User: The target is the BRCT domain of human microcephalin: YRGTLFADQPAMFVSPASSPPVAKLCELVHLCGGRVSQVPRQASIVIGPYSGKKKATVKYLSEKWVLDSITQHKVCAPENYLL

The starting antibody Fv is: VH: QVQLVQSGAEVKKPGSSVKVSCKASGGSFSDSSISWVRQAPGQGLEYLGLILIIVDFTRYNQKFKGRVTITADKSTSTAYMELSSLRSEDTAVYYCARHPVILTDGHTEEYWGQGTMVTVSS VL: DVVMTQSPLSLPVTLGQPASISCRSSQSLLESNGYNDLYWFQQRPGQSPRRLIYKASNRDSGVPDRFSGSGSGTDFTLKISRVEAEDVGVYYCMQGFYYPTTFGQGTKLEIK

A model of the two together, with the target as the first chain:
């Protein structure tokens, strides 16, 4: 058996300024079947504070999207977590 | 082998607080969650909340919002649940339970503490 | 909150006979990956709860194979193929798909 909560999600870039700290949040995303991009240009989802130029095609979400999805055992609607 | 050992029974007056500890041994403490569940005498199970230890994130049953605080101390592998503004209906056995974060690969096991009886009486 | 309804609430069973416990959820527990976020617990007299079944049909380590779980969506069943004396206790279903986690009322299994 294997957890797959984030398996169908696109690659995520986690902000170095995230709270919880980026290393821990990335570990949590991986534990839940998600993929983490090392660079924002290759991600369709950016988690946490982002100071670079935002793209219209990318979702910029609060860290709470990850945490709420895990604790509710479902992928929460991204629209409720837009930064 | 994972074990969860809880603090001893407590007798409390209405309006006071109780803090129950749950010490874990064996396995990795940091990559799991600790949930808290209570059971009033002769009644079923009621969920209080959890902590995702790796990220120090807590989530509470809204029924207990404002009264329950869940924390963890990684250096001692101990989780805590504090319930404030105690009422007689809070009389129950309080259990901690450890399980991996959202059934990740290889982390499907769940473990329970022995329970802590909290009696609230005037 | 998601309501979990068990039946029967009291289940006297003769040793060696099968037992069946029903659990109904007020909302579907079926995840997009095809698993159901439904769990079964046993609580023997004077003891902590013990998980028997996770994700509707998977036995935990050390659980005898006479215990089996089945069902999907809103309707789930725990079966004991041949009841033994150590099976006495209260059985709870639990859903983890919606927050807060909720339990059924419990089914008390007794030897008659």
């Amino acid at each position: 058996y294997r957890g797959t909560l984030f398996a169908d999600q696109p690659a995520m870039f986690v902000s170095p300024a995230s709270s919880p700290p980026v290393a821990k949040l990335c570990e949590l995303v991986h534990l839940c079947g998600g993929r983490v991009s090392q660079v924002p240009r290759q991600a369709s989802i950016v988690i946490g504070p982002y100071s670079g130029k935002k793209k219209a095609t990318v979702k910029y979400l609060s860290e709470k999207w990850v945490l709420d999805s895990i604790t509710q055992h479902k992928v929460c609607a991204p629209e409720n977590y837009l930064l | 082998q994972v074990q969860l050992v809880q603090s001893g029974a407590e007798v409390k007056k209405p309006g006071s607080s109780v803090k129950v500890s749950c010490k874990a041994s064996g396995g990795s403490f940091s990559d799991s969650s600790i949930s808290w569940v209570r059971q009033a005498p002769g009644q079923g199970l009621e969920y209080l909340g959890l902590i995702l230890i790796i990220v120090d994130f807590t989530r509470y049953n809204q029924k207990f919002k404002g009264r329950v605080t869940i924390t963890a101390d990684k250096s001692t592998s101990t989780a805590y649940m504090e319930l404030s503004s105690l009422r007689s209906e809070d009389t129950a056995v309080y259990y901690c339970a450890r399980h991996p974060v959202i059934l990740t690969d290889g982390h499907t096991e769940e473990y329970w503490g022995q329970g802590t009886m909290v009696t609230v009486s005037s | 909150d998601v309501v979990m309804t068990q039946s029967p609430l009291s289940l006297p069973v003769t040793l060696g006979q099968p037992a069946s416990i029903s659990c109904r959820s007020s909302q579907s527990l079926l995840e997009s990956n095809g698993y159901n976020d439904l769990y079964w617990f046993q609580q023997r007299p004077g003891q902590s709860p013990r998980r028997l079944i996770y994700k509707a049909s998977n036995r935990d380590s050390g659980v005898p194979d006479r215990f089996s779980g089945s069902g999907s969506g809103t309707d789930f069943t725990l079966k004991i193929s041949r009841v033994e004396a150590e099976d006495v206790g209260v059985y709870y279903c639990m859903q983890g798909f919606y927050y807060p986690t909720t339990f059924g009322q419990g089914t008390k299994l007794e030897i008659k």

Where do they meet?

Model: The complexes are modelled, so structures and outcomes alike are predictions, not measurements. Numbering is sequential along each chain, and residues without a chain label are the target's.

Heavy-chain CDR-H2 lies across a helical surface including Leu28, Leu67, Ile70 and Thr71. CDR-H3 reaches Gly3, Leu31 and Cys32, while the light chain meets Tyr1, His73 and Lys74.

User: Does heavy-chain L103P with light-chain Y35N gain or lose affinity?

Model: Neither, as predicted, so the start stays. Proline lacks an amide hydrogen and rests against Tyr1 and Gly3 without leucine's backbone hydrogen bond to Gly3. The asparagine bonds to Tyr1's backbone, where tyrosine had no steady contact, and the pose shifts.

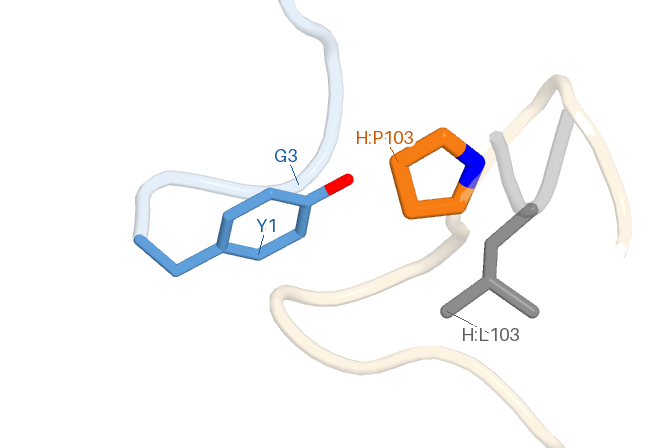
Heavy-chain L103P near Tyr1 and Gly3, with the old side chain gray, the new one orange and the target blue. Each close-up shows one of several predicted models, with close polar atoms joined by dashes; some don't hold up in repeat predictions, and the text doesn't count them.

User: Does heavy-chain L103A leave affinity intact?

Model: No, predicted affinity drops. Alanine touches Gly3 without the backbone bond, and heavy-chain Leu52 and Ile102 leave Ile70, possibly costing hydrophobic burial.

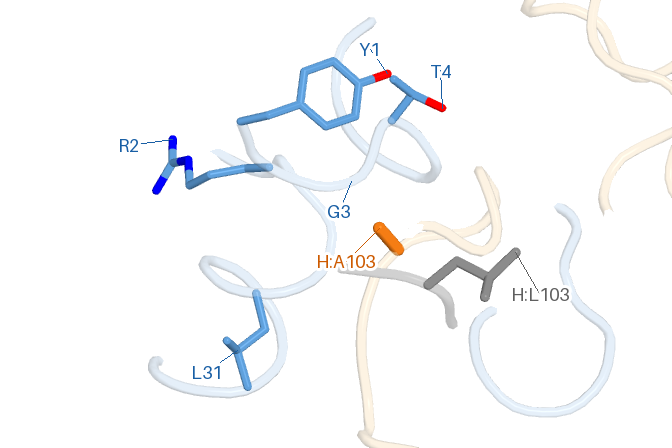
Heavy-chain L103A near Gly3, Thr4 and Leu31.

User: Claim: the heavy-chain D105N mutant binds better. Agree or disagree?

Model: Disagree; it is predicted to be about equal and is not kept. Neither side chain steadily touches the target, so the charge seems to matter little.

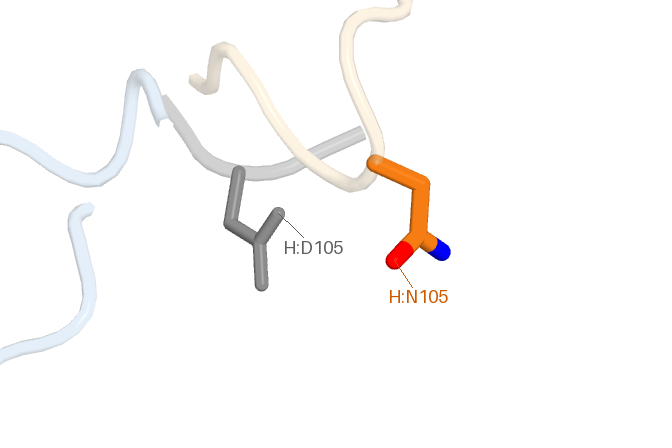
Heavy-chain D105N, with the old binder overlaid on the new pose and no target residue close enough to draw.

User: Estimate whether heavy-chain I54F and I102V with light-chain D37Q improve, impair or maintain binding.

Model: They improve predicted binding, and all three carry forward. Heavy-chain Phe54 spans Lys24, Glu27 and Leu28, where isoleucine reached only Glu27. Heavy-chain Val102 trades Cys32 and Ile70 for Tyr1 and Leu31. Aspartate's hydrogen bond to His73 gives way to glutamine bonding to that residue's backbone and touching Lys74. The broad ring may cover the helix better, but no change is isolated.

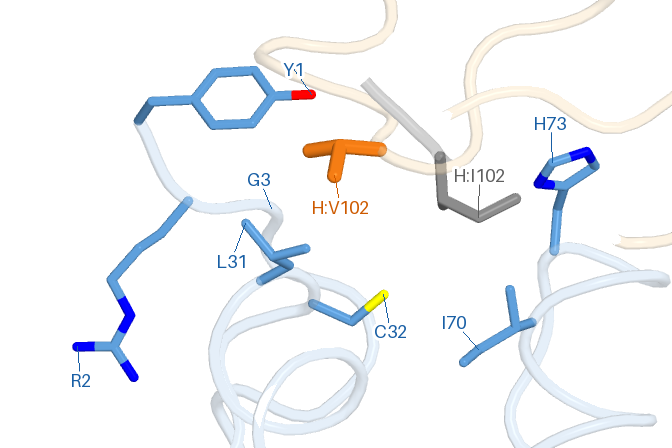
Heavy-chain I102V among Tyr1, Leu31, Cys32 and Ile70.

User: Do heavy-chain V102F and L103T with light-chain E31Q strengthen, weaken or preserve binding?

Model: They weaken it, by this prediction. Phenylalanine keeps Leu31 and swaps Tyr1 for Arg2 and Cys32, threonine leaves His73 for Thr4 and Leu5, and glutamine adds a bond to Val75's backbone. CDR-H2 loses packing against Lys24, Asp68 and Thr71, which may outweigh those gains.

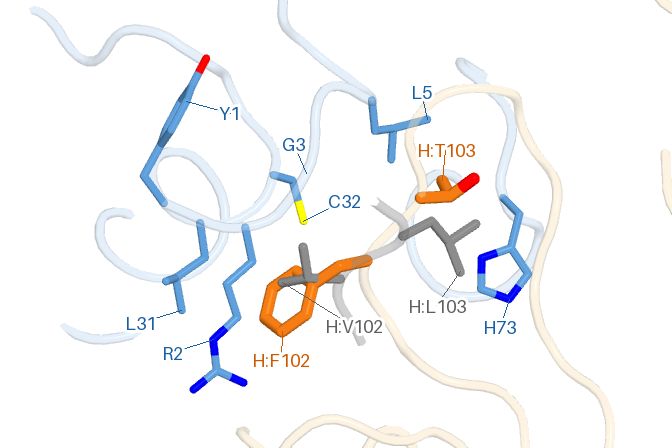
Heavy-chain V102F and L103T near Arg2, Leu5, Leu31 and His73.

User: How does heavy-chain L103H rank against the best design so far?

Model: Above it in predicted binding, so it is kept. Like leucine, histidine lies against His73, but heavy-chain His99 now joins it there and heavy-chain Val101 reaches Ile70. The benefit may come from how the whole loop settles.

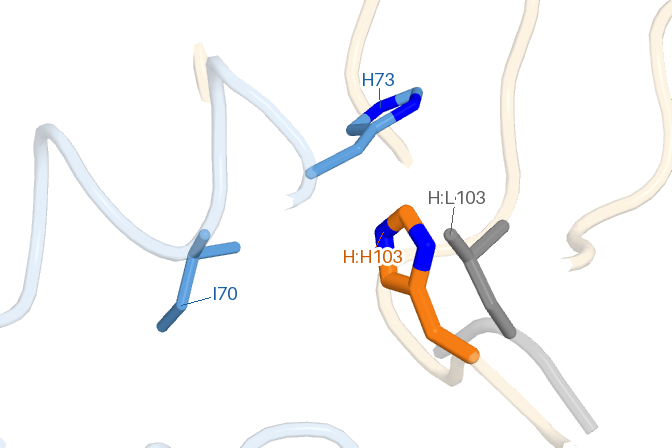
Heavy-chain L103H beside Ile70 and His73.

User: Does light-chain Q37T gain or lose affinity?

Model: It loses predicted affinity. Both side chains touch Lys74, so the local contact does not explain it. Some heavy-chain packing against Asp68, Ile70 and Thr71 disappears, suggesting an indirect effect.

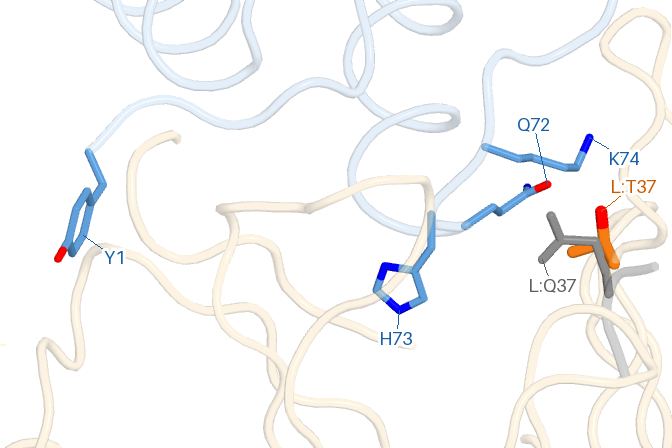
Light-chain Q37T near Gln72, His73 and Lys74.

User: Is affinity intact after heavy-chain G106K?

Model: No, it is predicted to drop. Glycine only grazes Tyr1 and Gly3, whereas lysine hydrogen-bonds to Tyr1, but heavy-chain contacts with Ile70 and His73 are lost. The loop may need glycine's flexibility or small size.

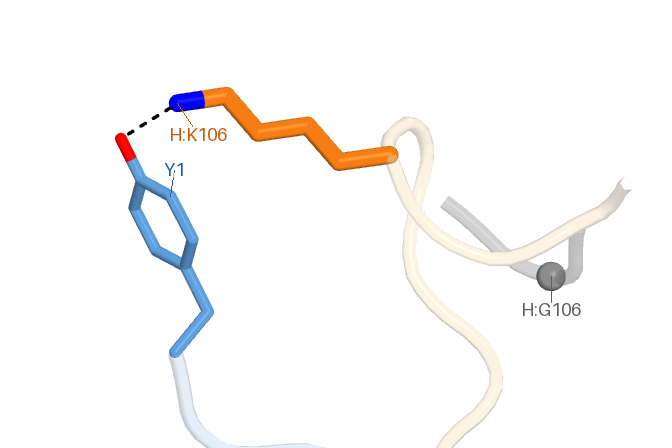
Heavy-chain G106K beside Tyr1, with the old binder overlaid on the new pose.

User: Claim: heavy-chain H103L with light-chain Q37F makes a better binder. Agree?

Model: Disagree; it is predicted to bind worse. Leucine sits against Tyr1 and Leu5 instead of His73, while phenylalanine retains glutamine's Lys74 contact. The loop contacts with Ile70 and His73 that arrived with histidine vanish, though either change could be responsible.

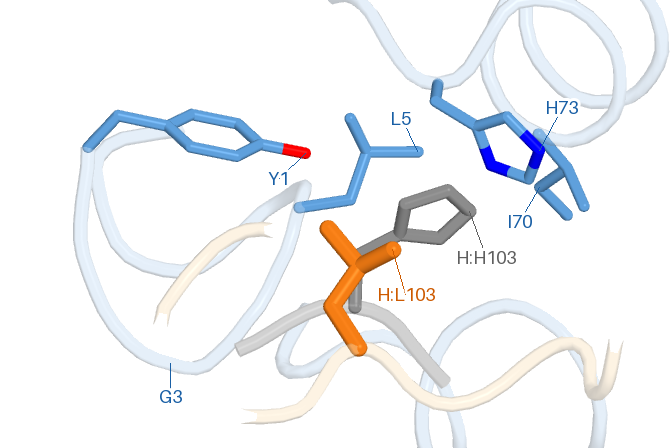
Heavy-chain H103L among Tyr1, Leu5, Ile70 and His73.

User: Estimate the effect of heavy-chain F57Y with light-chain F97Q.

Model: Binding is expected to improve, and both carry forward. Tyrosine keeps Leu67, trades Thr71 for Lys64 and hydrogen-bonds to Asp68. Glutamine keeps a backbone bond to Lys74 and replaces ring packing there with a hydrogen bond. Each offers a polar partner to a charged residue, a plausible benefit, though their shares are unknown.

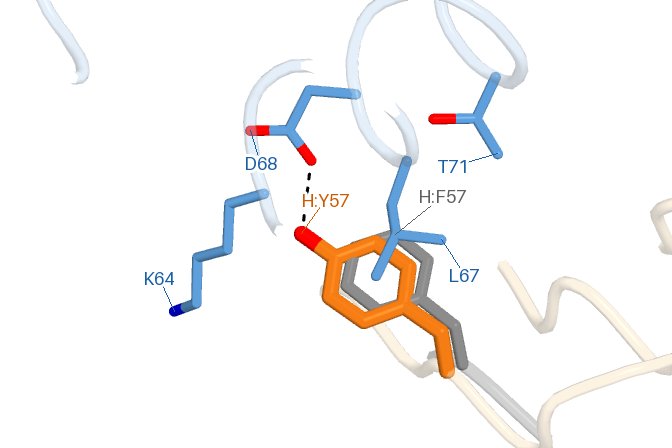
Heavy-chain F57Y with Lys64, Leu67, Asp68 and Thr71.

User: What is your best estimate for heavy-chain L52Q with light-chain G96E?

Model: Modelled binding weakens. Glutamine gives up leucine's packing against Ile70 and Thr71 for a bond to Leu67's backbone. Glutamate bonds to Gln72 and His73, where glycine made little contact. The polar gains may not repay the lost hydrophobic cover.

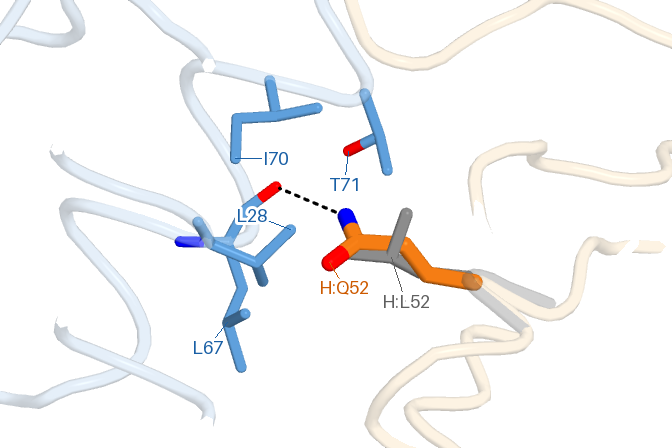
Heavy-chain L52Q near Leu67, Ile70 and Thr71.

User: Where does the heavy-chain H103A mutant rank?

Model: Level with the best design so far in the predictions, and it is not kept. Alanine loses histidine's contacts with Leu5 and His73 but retains a backbone bond to Thr4. That may be why it is tolerated here, whereas the earlier alanine lost its backbone bond.

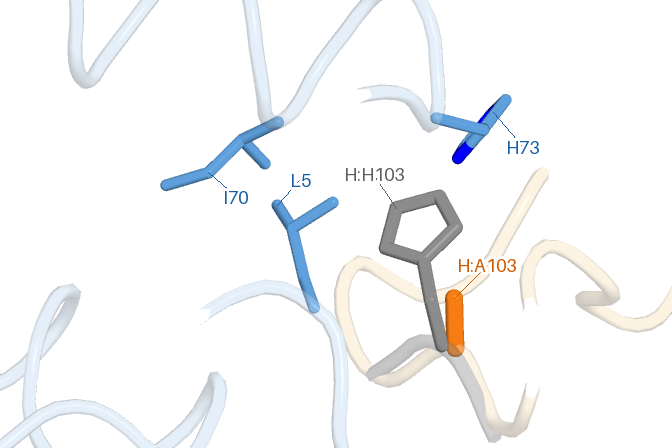
Heavy-chain H103A near Leu5, Ile70 and His73.

User: Does light-chain K55Q gain or lose affinity?

Model: Neither is predicted, so lysine stays. Its hydrogen bond to His73's backbone seems dispensable, since glutamine merely brushes Tyr1.

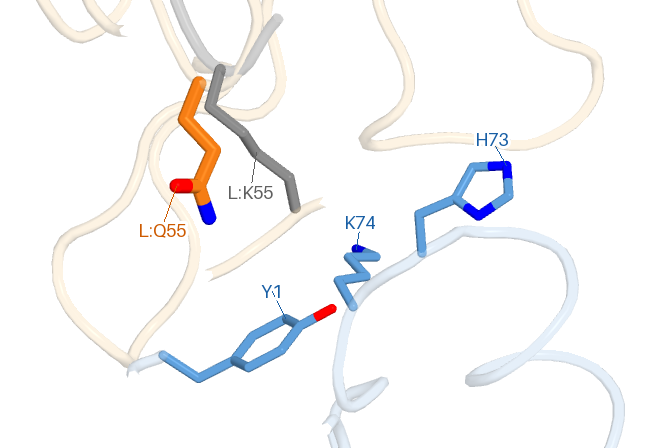
Light-chain K55Q near Tyr1, His73 and Lys74.

User: Do heavy-chain V55N and light-chain Y98T leave affinity intact?

Model: No, computed affinity drops. Valine contacts Pro20, Lys24 and Leu28, while asparagine keeps only Pro20. The light-chain position only skims Gln72 before and after, so a polar group in valine's largely nonpolar niche is the likelier, though unproven, cause.

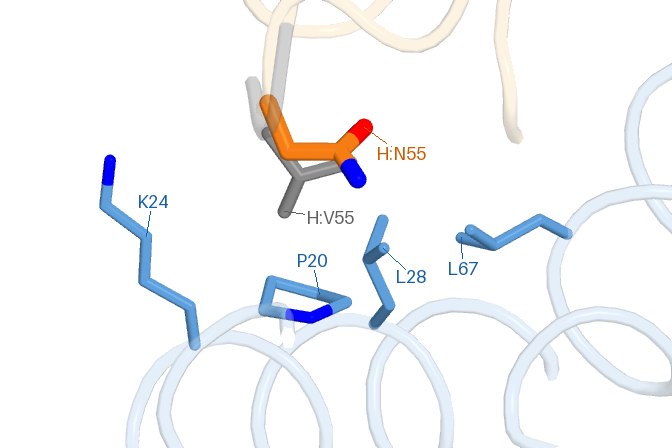
Heavy-chain V55N near Pro20, Lys24 and Leu28.

User: Claim: heavy-chain V55M, H99Q and T104F together bind better. Agree?

Model: Disagree; predicted binding is worse. Methionine adds Leu25 and Leu67 to valine's contacts, glutamine adds a hydrogen bond to His73, and phenylalanine exchanges threonine's Tyr1 bond for contact with Gly3. Heavy-chain Phe54 loses Leu28, perhaps through crowding, but no single change can be blamed.

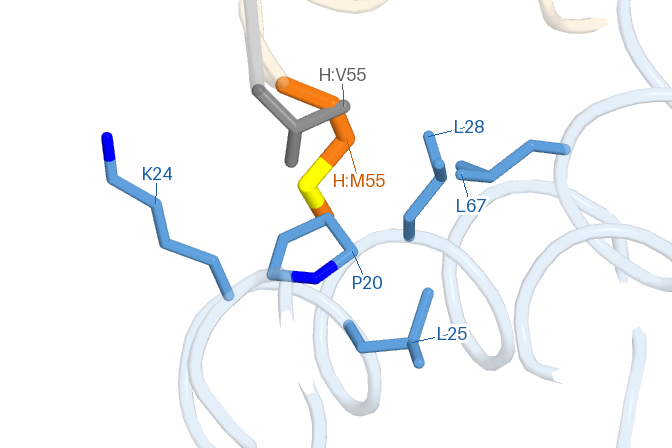
Heavy-chain V55M among Pro20, Lys24, Leu25, Leu28 and Leu67.

User: Estimate how heavy-chain V102W with H103S affects binding.

Model: It is expected to maintain binding, and neither change is kept. Tryptophan retains Tyr1 but loses Leu31. Serine loses Leu5 and His73 yet keeps a backbone bond to Thr4, as alanine does on this design.

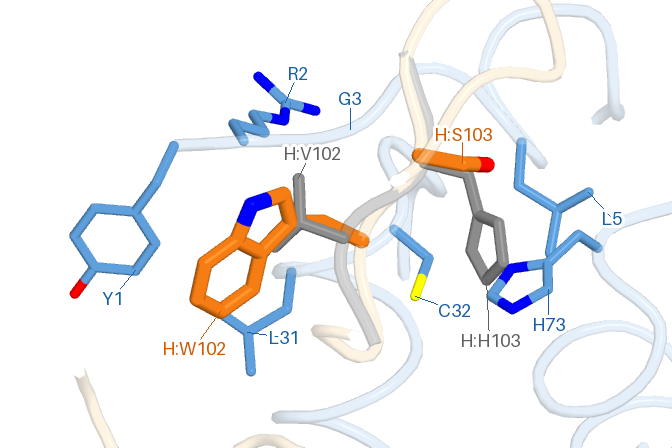
Heavy-chain V102W and H103S near Tyr1, Leu5, Leu31 and His73.

User: Does heavy-chain T104H strengthen, weaken or preserve binding?

Model: It preserves it, by this prediction, and threonine stays. Histidine loses the Tyr1 hydrogen bond and only grazes Arg2, Gly3 and Thr4, suggesting that bond contributes little.

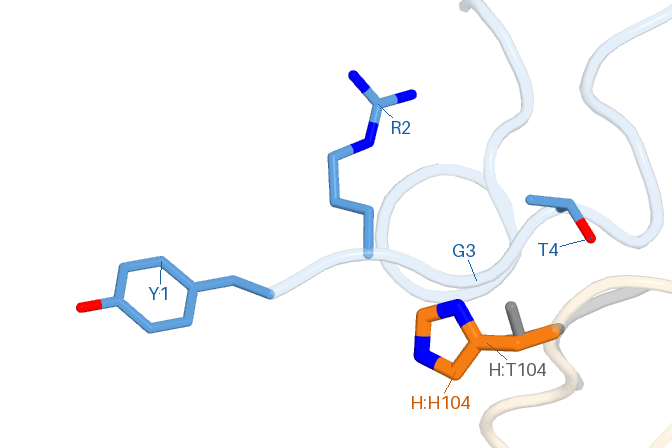
Heavy-chain T104H near Tyr1, Arg2, Gly3 and Thr4.

User: Which design is best overall?

Model: The one with heavy-chain I54F, F57Y, I102V and L103H plus light-chain D37Q and F97Q. It is predicted to bind far better than the start, with a confidently modelled interface: VH: QVQLVQSGAEVKKPGSSVKVSCKASGGSFSDSSISWVRQAPGQGLEYLGLILIFVDYTRYNQKFKGRVTITADKSTSTAYMELSSLRSEDTAVYYCARHPVVHTDGHTEEYWGQGTMVTVSS VL: DVVMTQSPLSLPVTLGQPASISCRSSQSLLESNGYNQLYWFQQRPGQSPRRLIYKASNRDSGVPDRFSGSGSGTDFTLKISRVEAEDVGVYYCMQGQYYPTTFGQGTKLEIK

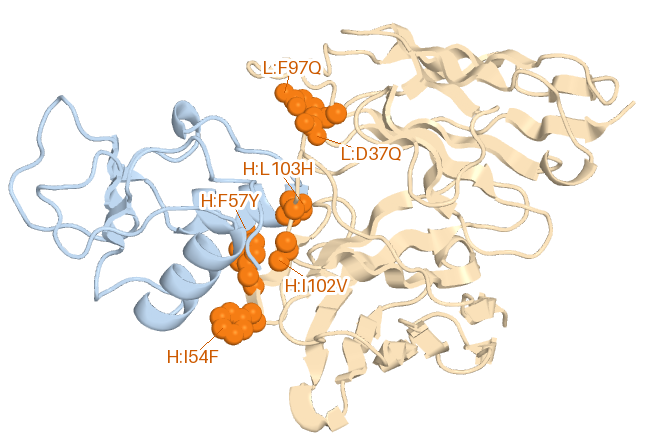
The whole final complex, with the target pale blue, the binder pale orange and side chains that differ from the start as orange spheres.

User: What does this target want from a binder?

Model: The predictions favor nonpolar cover on its helices: heavy-chain Leu52 on Ile70 and Thr71, with aromatic heavy-chain Phe54 and compact heavy-chain Val55 around Lys24 and Leu28. Charged residues appear to suit polar partners, with heavy-chain Tyr57 and heavy-chain Arg59 at Asp68, and light-chain glutamines 37 and 97 at Lys74. Several of these preferences rest on combined changes.

In CDR-H3, they favor packing against Ile70 and His73 and a backbone bond to Thr4. Histidine beats leucine at heavy-chain 103, although the final design tolerates small residues there.

They disfavor lysine at heavy-chain 106, threonine at light-chain 37 and, less certainly, polar side chains at heavy-chain 52 or 55. New hydrogen bonds often fail to compensate when packing against the helices is lost.